Mutating a nanobody against a Streptomyces anti-sigma factor antagonist

The target is an anti-sigma factor antagonist from Streptomyces, possibly a single domain of it: MTEPLSLSVHHADGPLALLRVEGELDLETAPTLRSRGLELMDAGRHHLVLDLAPVPFCDSSGLNAFINLLRHAGEHNGSLTLAAPPHSLSRLLELTGVGRLIPVHASADDALAAVRAGLGGTAPEPPQESGPDAGRPQD

The binder is a nanobody, numbered sequentially along its chain, and the starting template is: QVQLQESGGGLVQPGGSLRLSCAASGSISGVLQYGWYRQAPGKQRELVAAIFNNGAPLYADSVKGRFTISRDNAKNTVYLQMNSLKPEDTAVYYCTAFNSVTETQYWGQGTQVTVSS

Co-folded model of the target and the binder:
Amino acid sequence: MTEPLSLSVHHADGPLALLRVEGELDLETAPTLRSRGLELMDAGRHHLVLDLAPVPFCDSSGLNAFINLLRHAGEHNGSLTLAAPPHSLSRLLELTGVGRLIPVHASADDALAAVRAGLGGTAPEPPQESGPDAGRPQD
Amino acid sequence: QVQLQESGGGLVQPGGSLRLSCAASGSISGVLQYGWYRQAPGKQRELVAAIFNNGAPLYADSVKGRFTISRDNAKNTVYLQMNSLKPEDTAVYYCTAFNSVTETQYWGQGTQVTVSS
């Protein structure tokens, strides 16, 4: 018995949106993610970050959905980034070699920072949560 | 078990084109993804293109716009069309198939592509 997938949009900022995904990604739920991601990209969110921390399991159907979204983002000069993938997805990414080709980060914060940096320095948000010390060696 | 046989490699001048073919046989019903890896001398093997069972392709940045992966399901054959070839594309190219049911990656024997003037 598969629970419905819960999808919520966060950090919607111009062409950037974070989509938080909660629930298992499998044959029955992956189409819902694909449809929602395409809808966001068609509405102008060409840079999509998927927060997968609340995803306990993802199989090949979920991977297929990510690949479709990645291709669609590319057609709009956008991007797809994965954050906090579950072990099941990380294993698939390694076994297929795809993990070397898709941006993957350990956390949503890291993914958002990376995507914002890639949009250039035209409107960077000041760093404040993890870097209050101006003397950090790696600014 | 899946058997993969590559063909189409060879010597080509910079700017030239080659089409690689990979014939797949055996237990192919569970294959999620076919891919092309390449390995240049002294370098790690890298995935350059993949095509999933839903038809979606994926490319490494180094080959986007120049390489096209495709498949012919009737012939169980995967192709890599390589255009605008550069010396840095010189490598042994391996066809792969990932069976998601058995979680097993299968490899062909490789075909040499040499881009040299």
């Amino acid at each position: 018995m598969t629970e419905p997938l819960s999808l919520s949009v966060h950090h919607a900022d111009g062409p950037l949106a974070l989509l938080r995904v909660e629930g298992e990604l499998d044959l029955e739920t992956a189409p819902t993610l694909r449809s929602r991601g395409l809808e966001l990209m068609d509405a102008g969110r060409h840079h999509l970050v998927l927060d997968l921390a609340p995803v306990p399991f993802c199989d090949s159907s979920g991977l297929n959905a990510f690949i479709n979204l990645l291709r669609h983002a590319g057609e709009h000069n956008g991007s797809l980034t994965l954050a906090a993938p579950p072990h099941s997805l990380s294993r698939l990414l390694e076994l297929t070699g795809v993990g070397r080709l898709i941006p993957v980060h350990a956390s949503a914060d890291d993914a958002l920072a990376a995507v914002r940096a890639g949009l250039g320095g035209t409107a960077p948000e000041p760093p404040q949560e993890s870097g209050p010390d101006a003397g950090r060696p790696q600014d | 078990q899946v058997q993969l046989q590559e063909s189409g490699g060879g010597l080509v001048q910079p700017g030239g084109s080659l089409r690689l073919s990979c014939a797949a046989s055996g237990s192919i019903s569970g294959v999620l993804q076919y891919g092309w890896y390449r390995q240049a001398p002294g370098k790690q093997r890298e995935l350059v293109a993949a095509i999933f069972n839903n038809g979606a392709p994926l490319y490494a940045d180094s080959v986007k716009g120049r390489f096209t992966i495709s498949r012919d399901n009737a012939k169980n054959t995967v192709y890599l069309q390589m255009n605008s070839l550069k010396p840095e594309d010189t490598a042994v190219y391996y066809c792969t198939a990932f069976n998601s049911v058995t979680e097993t990656q299968y490899w062909g024997q490789g075909t040499q592509v040499t881009v040299s003037s």

All structures and binding outcomes here are computed predictions, not laboratory measurements.

Provided leucine stands in place of Phe52 and arginine in place of Asn54, the binder's predicted hold on the target loosens sharply. In the template's CDR2 loop, Phe52 lies against target Leu63, Ile67 and Val98, and Asn54 hydrogen-bonds to target Asn68. The variant has no reliable pose, so either the smaller hydrophobe or the new charge could be responsible.

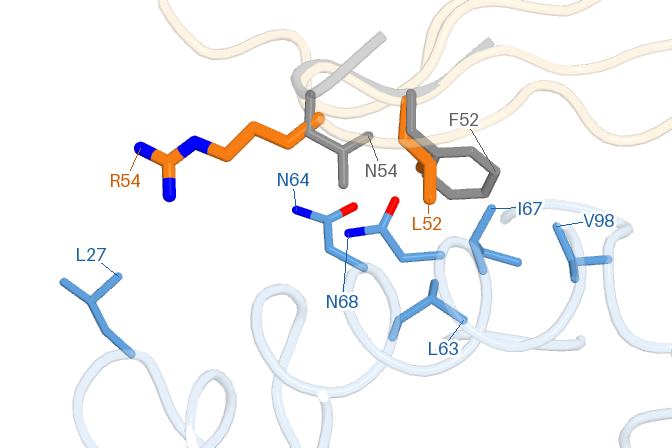
Leu52 and Arg54 on the template's pose near target Leu63, Ile67, Asn68 and Val98, with old side chains gray, new ones orange and target residues blue. Here and below, any dashes link polar atoms that lie close in one sampled model; the discussion ignores those that don't recur across predictions.

As a result of serine in place of Leu32 and valine in place of Leu58, much predicted affinity is lost. Leu32, in CDR1, rests on target Ser60, while Leu58, in CDR2, meets target Leu70, Val98 and Leu101. Both mutations remove nonpolar surface, which may explain why no dependable pose emerges.

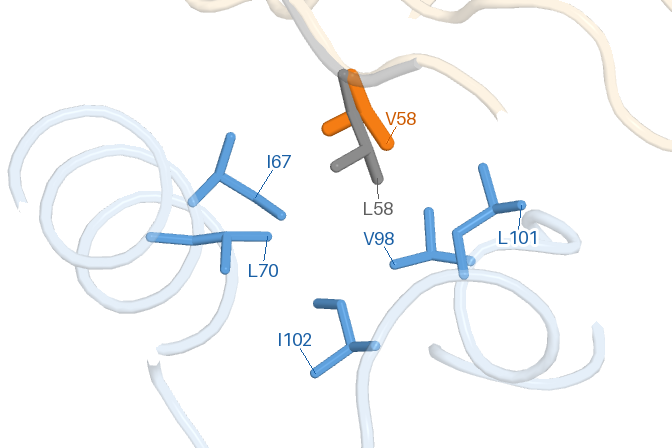
Valine in place of Leu58 on the template's pose, near target Leu70, Val98 and Leu101.

For this binder, lysine in place of Asn54 with leucine in place of Ala56 greatly hinders predicted binding. Leu56 settles against target Arg71, which alanine only grazed, but the hydrogen bond to target Asn68 disappears and binder Leu58 leaves target Val98. Lys54 also brings a positive charge near Arg71, a plausible further cost.

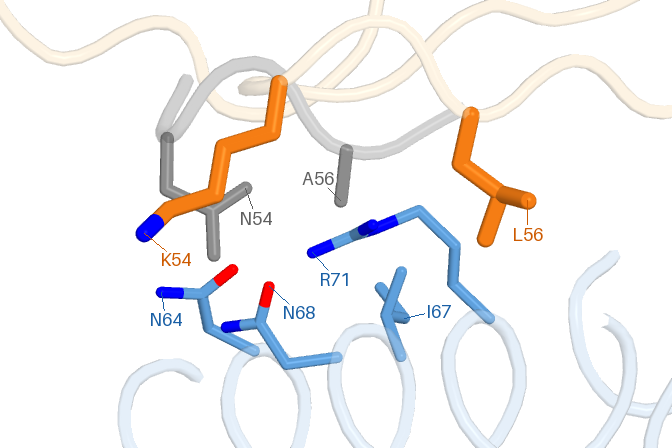
Leu56 and Lys54 near target Ile67, Asn68 and Arg71.

Provided tyrosines stand in place of Phe52 and Phe98, the modelled hold weakens greatly. Phe98, in CDR3, lies on target Leu92, Leu95 and Thr96, so both rings occupy largely nonpolar sites. Burying a hydroxyl without a partner is costly, but with no trustworthy pose that explanation remains tentative.

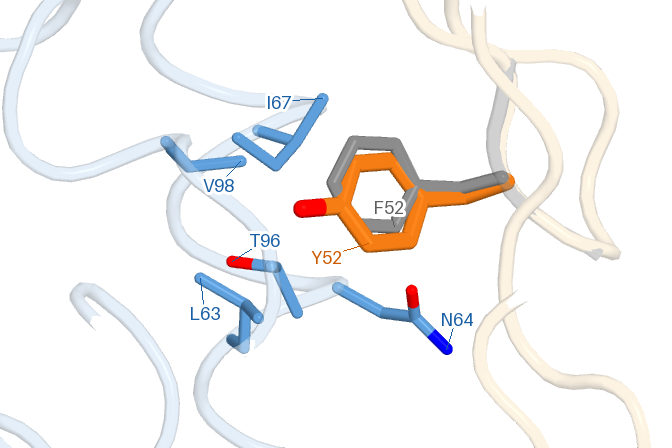
Tyrosine in place of Phe52 on the template's pose, near target Leu63, Ile67 and Val98.

As a result of methionine in place of Phe98, predicted affinity falls steeply, and the binder cannot be placed with confidence. Methionine is nonpolar but slender and flexible. This lone mutation suggests that the surface of target Leu92, Leu95 and Thr96 prefers a broad, rigid ring.

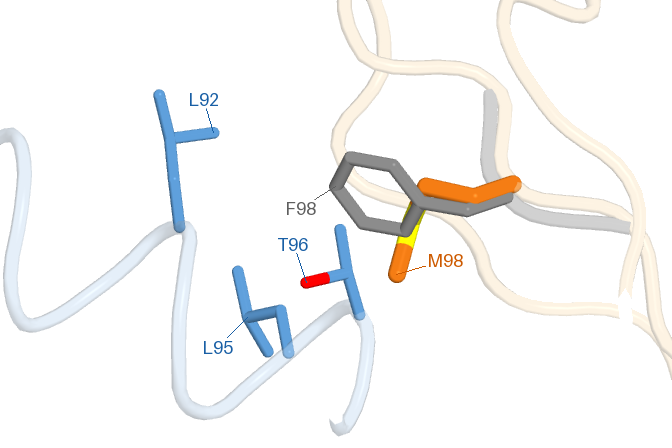
Methionine in place of Phe98 on the template's pose, near target Leu92, Leu95 and Thr96.

For this binder, threonine in place of Pro57 helps predicted binding. Proline rested on target Arg71, whereas threonine makes no lasting contact. Binder Ala56 now meets Arg71, Leu58 reaches target Ile102, and framework Tyr37 hydrogen-bonds to the backbone of target Gly97, although Phe52 leaves target Leu63. Removing proline's constraint may let CDR2 settle better. This variant becomes the template.

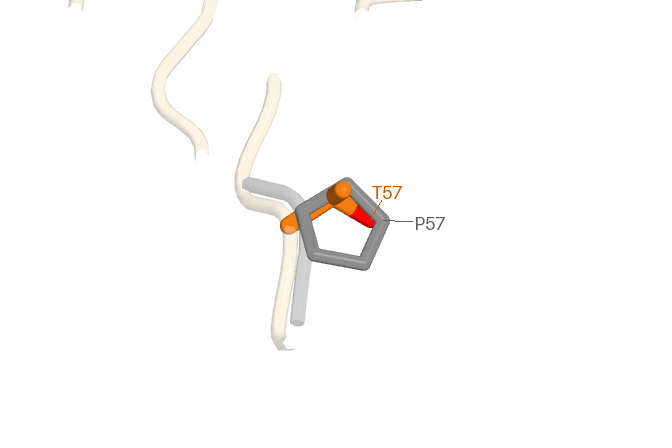
Threonine in place of Pro57, with the old binder laid onto the new pose and no target residue close enough to draw.

Provided tryptophan stands in place of Gln33, the predicted grip slackens severely. Gln33, in CDR1, lies against target Thr96 and hydrogen-bonds to its backbone. Trp33 instead contacts target Ser60 and hydrogen-bonds to Asn64 in a different pose, suggesting that the large ring cannot fit where glutamine did.

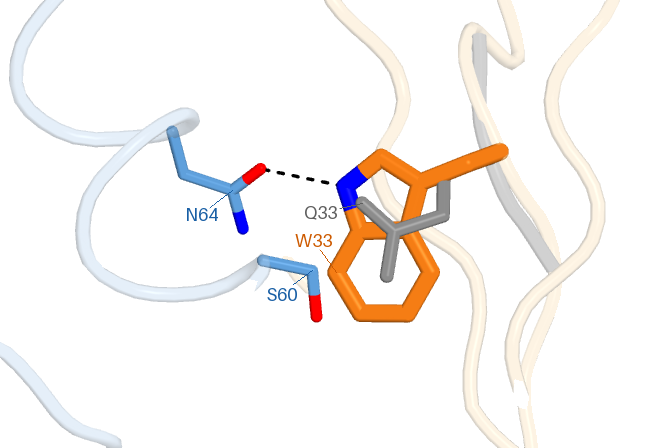
Tryptophan in place of Gln33 near target Ser60 and Asn64, with the old binder laid onto the new pose.

As a result of lysine in place of Asn54 and asparagine in place of Phe98, computed affinity drops heavily. No credible pose remains. The variant gives up both the side chain that bonded to target Asn68 and the ring that covered target Leu92 and Thr96, for which a small amide is probably a poor substitute.

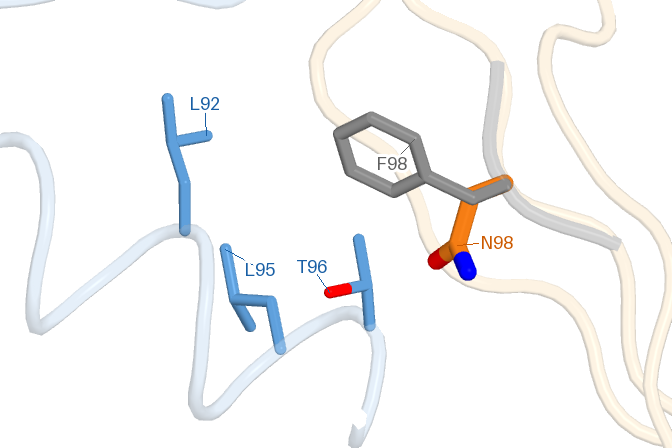
Asparagine in place of Phe98 on the template's pose, near target Leu92, Leu95 and Thr96.

For this binder, aspartates in place of Phe52 and Asn54, with phenylalanine in place of Leu58, strongly hinder predicted binding. The pose is unresolved, and the mutations cannot be separated. A charge facing target Ile67 and Val98 is one likely burden, and a ring may crowd the leucine's site among target Leu70, Val98, Leu101 and Ile102.

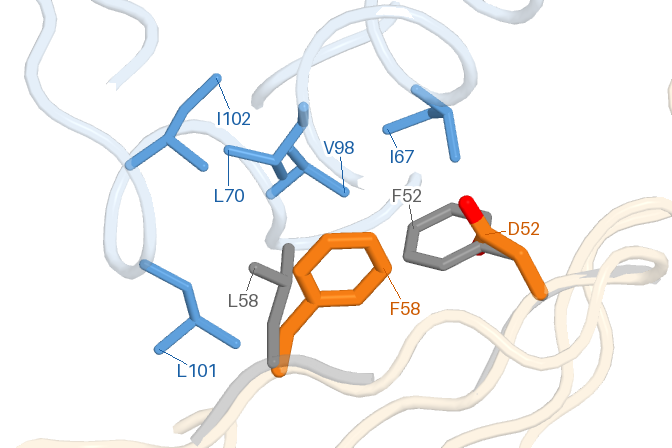
Phe58 and Asp52 on the template's pose, near target Ile67, Leu70, Val98 and Leu101.

Provided asparagine stands in place of Gly30, isoleucine in place of Ala56 and valine in place of Gln105, the predicted hold tightens. Ile56 meets target Leu70 as well as Arg71, and Val105, in CDR3, trades a hydrogen bond to the backbone of target Leu95 for nonpolar contact with that residue. Position 30 stays out of steady contact. The pose shifts, and binder Tyr37 and Leu47 lose contacts. Added hydrophobic surface plausibly outweighs these losses, and all three mutations enter the template.

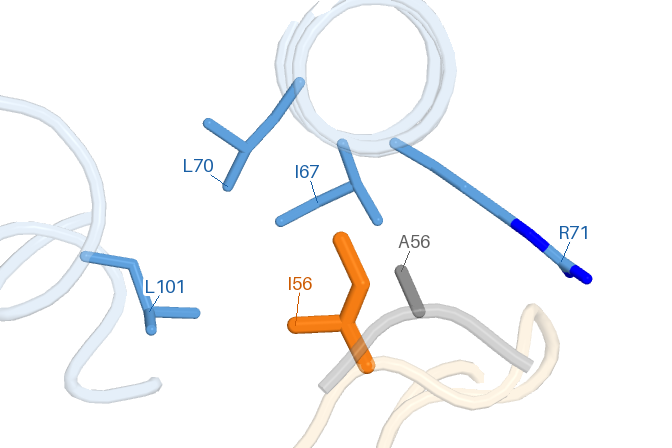
Isoleucine in place of Ala56, near target Ile67, Leu70 and Arg71.

As a result of serine in place of Leu32, histidine in place of Phe98 and glutamate in place of Val105, predicted affinity is greatly reduced. The original residues covered target Leu63 and Asn64, Leu92 and Thr96, and Leu95, respectively. Making them all polar probably strips away too much packing, and no convincing pose is found.

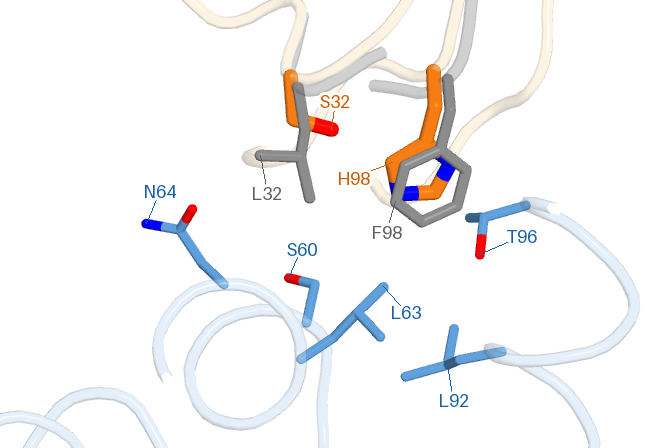
His98 and Ser32 on the template's pose, near target Ser60, Leu63, Leu92 and Thr96.

For this binder, serine in place of Leu58, tyrosine in place of Phe98 and glutamine in place of Ser100 together hinder predicted binding. Tyr98 keeps the ring's contacts, and Gln100 keeps a backbone hydrogen bond to target Ser60. Ser58 bonds to the backbone of target Gly97 but offers Leu101 less nonpolar surface. That may account for the decline, as may binder Glu103 leaving target Ser60 and Leu92 in the shifted pose.

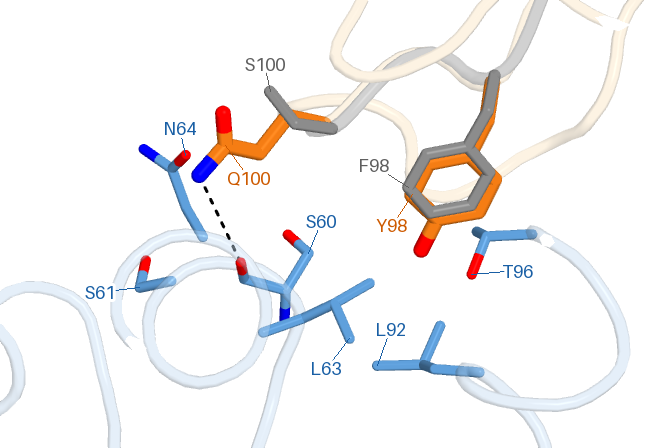
Tyr98 and Gln100 near target Ser60, Leu92 and Thr96.

Provided phenylalanine stands in place of Leu32 and aspartate in place of Ser100, the modelled hold strengthens. Phe32 retains target Leu63 and Asn64 and extends to Ser60. Asp100, in CDR3, lies against Ser60 and hydrogen-bonds to it, where serine bonded through its backbone. The pose shifts, restoring binder Leu47 to target Gly97 and Leu58 to target Leu70, while Asn54 loses its bonds. Fuller coverage around Ser60 may explain the gain, and both mutations join the template.

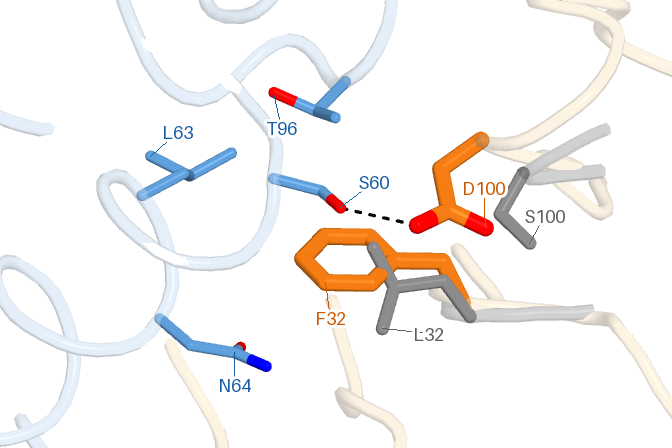
Phe32 and Asp100 near target Ser60, Leu63 and Asn64, with the old binder laid onto the new pose.

As a result of glutamate in place of Gln33, glycine in place of Asn53 and valine in place of Ile56, predicted affinity is lost. Glu33 still touches target Thr96 but lacks the amide that can donate a hydrogen bond to its backbone. Gly53 forfeits a bond to target Asn64, and Val56 no longer reaches Asn68. A regained bond from binder Asn54 to Asn68 apparently does not compensate.

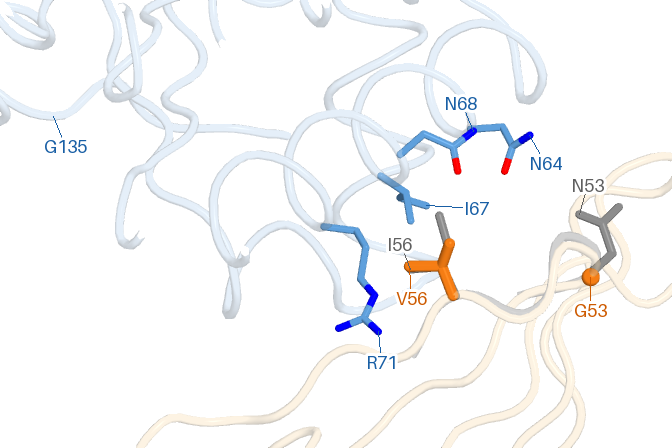
Val56 and Gly53 near target Asn64, Ile67, Asn68 and Arg71.

For this binder, glutamine in place of Phe32, serine in place of Asn53 and phenylalanine in place of Tyr59 markedly hinder predicted binding. Gln32 only brushes target Asn64, abandoning Ser60 and Leu63, and Ser53 loses the bond to Asn64. Binder Phe98 also leaves target Leu92. Position 59 skims target Leu101 either way, so the other mutations are likelier causes.

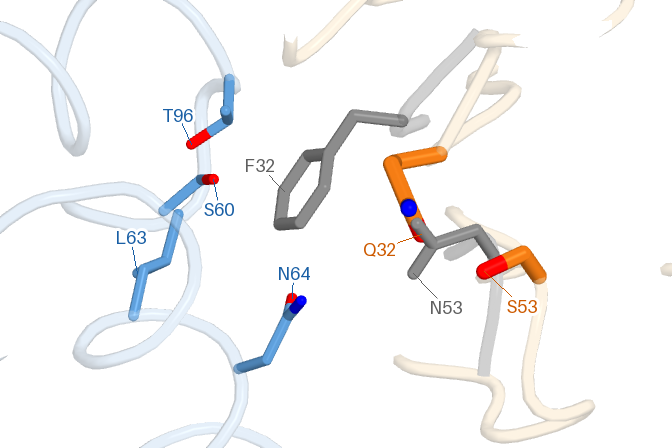
Gln32 and Ser53 near target Ser60, Leu63 and Asn64.

Provided serine stands in place of Phe52, the predicted hold loosens. Serine leaves target Ile67 and Val98 and scarcely reaches Asn64. Although binder Phe32 gains contact with target Thr96, this isolated mutation suggests that the ring at 52 supplies useful hydrophobic packing.

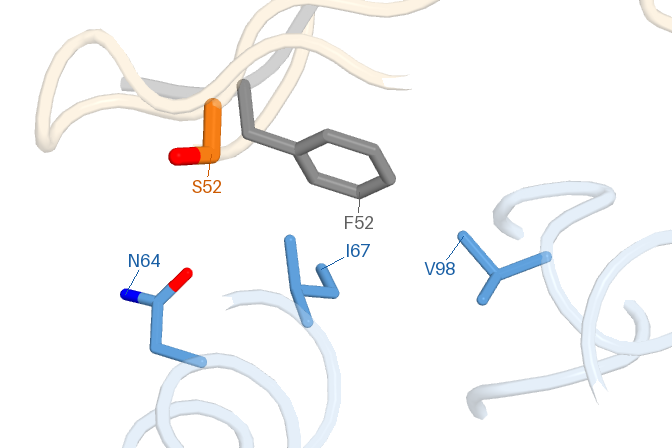
Serine in place of Phe52, near target Asn64, Ile67 and Val98.

As a result of glutamate in place of Ile56 and tyrosine in place of Leu58, computed affinity declines sharply. Glu56 forms a salt bridge with target Arg71 and a hydrogen bond with Asn68, but gives up Ile67, while Tyr58 loses target Val98. The new polar contacts seem not to repay the lost nonpolar fit.

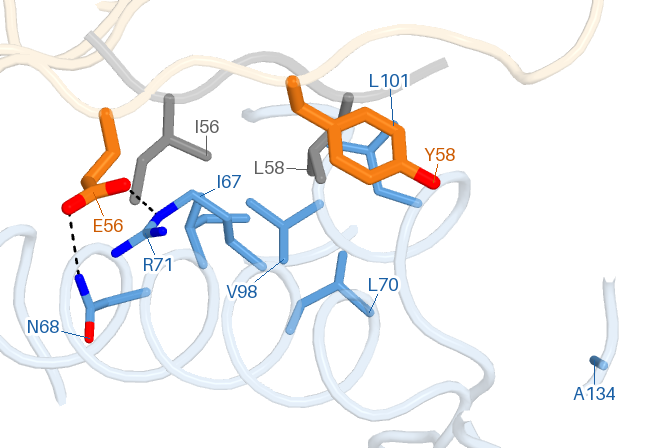
Tyr58 and Glu56 near target Ile67, Asn68, Leu70, Arg71 and Leu101.

For this binder, arginine in place of Gln33, aspartate in place of Gly55 and serine in place of Glu103 severely hinder predicted binding. The pose shifts, though Arg33 preserves the contacts with target Thr96, and position 55 remains without a steady partner. Ser103, in CDR3, loses the salt bridge to target Arg91. This is the clearest loss, but replacing glycine could also strain CDR2.

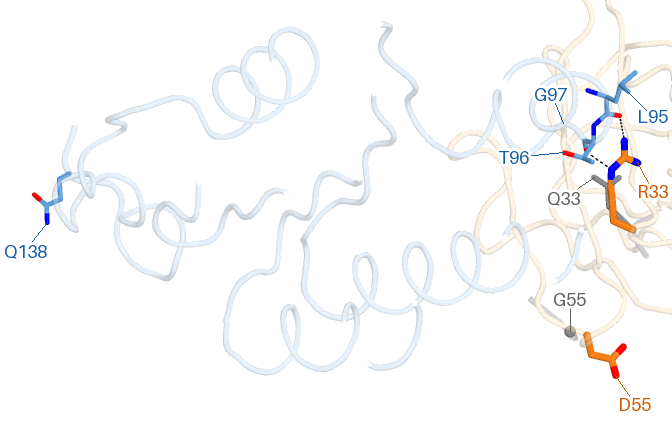
Arg33 and Asp55 near target Leu95, Thr96 and Gly97.

The best design is the template carrying Asn30, Phe32, Ile56, Thr57, Asp100 and Val105. It is predicted to bind far better than the starting nanobody, with a confidently modelled interface, and its sequence is: QVQLQESGGGLVQPGGSLRLSCAASGSISNVFQYGWYRQAPGKQRELVAAIFNNGITLYADSVKGRFTISRDNAKNTVYLQMNSLKPEDTAVYYCTAFNDVTETVYWGQGTQVTVSS

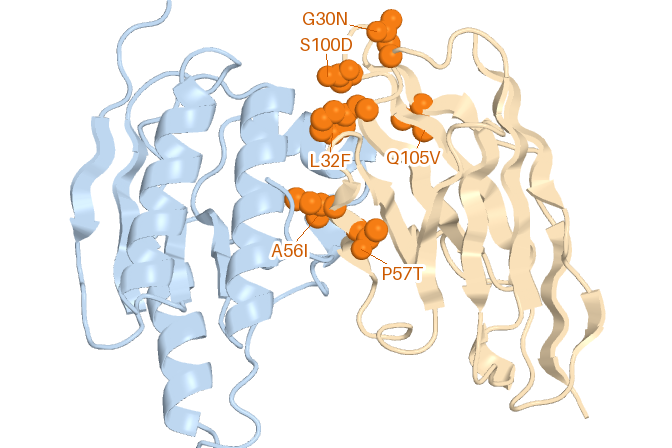
The final complex, with the target pale blue, the binder pale orange and side chains that differ from the start as orange spheres.

The predictions favor a binder that covers the target's nonpolar helical surface. Binder Phe98 lies on target Leu92, Leu95 and Thr96, Phe52 on Ile67 and Val98, and Phe32 on Ser60, Leu63 and Asn64. Aliphatic side chains complete the cover, with Ile56 on target Ile67, Asn68 and Arg71, Leu58 on Leu70, Val98 and Leu101, Leu47 on Gly97 and Leu101, and Val105 on Leu95.

The favored polar contacts join binder Gln33 to the backbone of target Thr96, Asn53 to Asn64, Asp100 to Ser60 and Glu103 to Arg91. At binder position 57, threonine is preferred to proline despite making no steady contact.

Single mutations argue against methionine at binder position 98, serine at 52 and tryptophan at 33. Combined mutations warn, less decisively, against charge at 54, against shrinking or enlarging Leu58, and against exchanging hydrophobic packing for polar side chains, even ones that form a new hydrogen bond or salt bridge.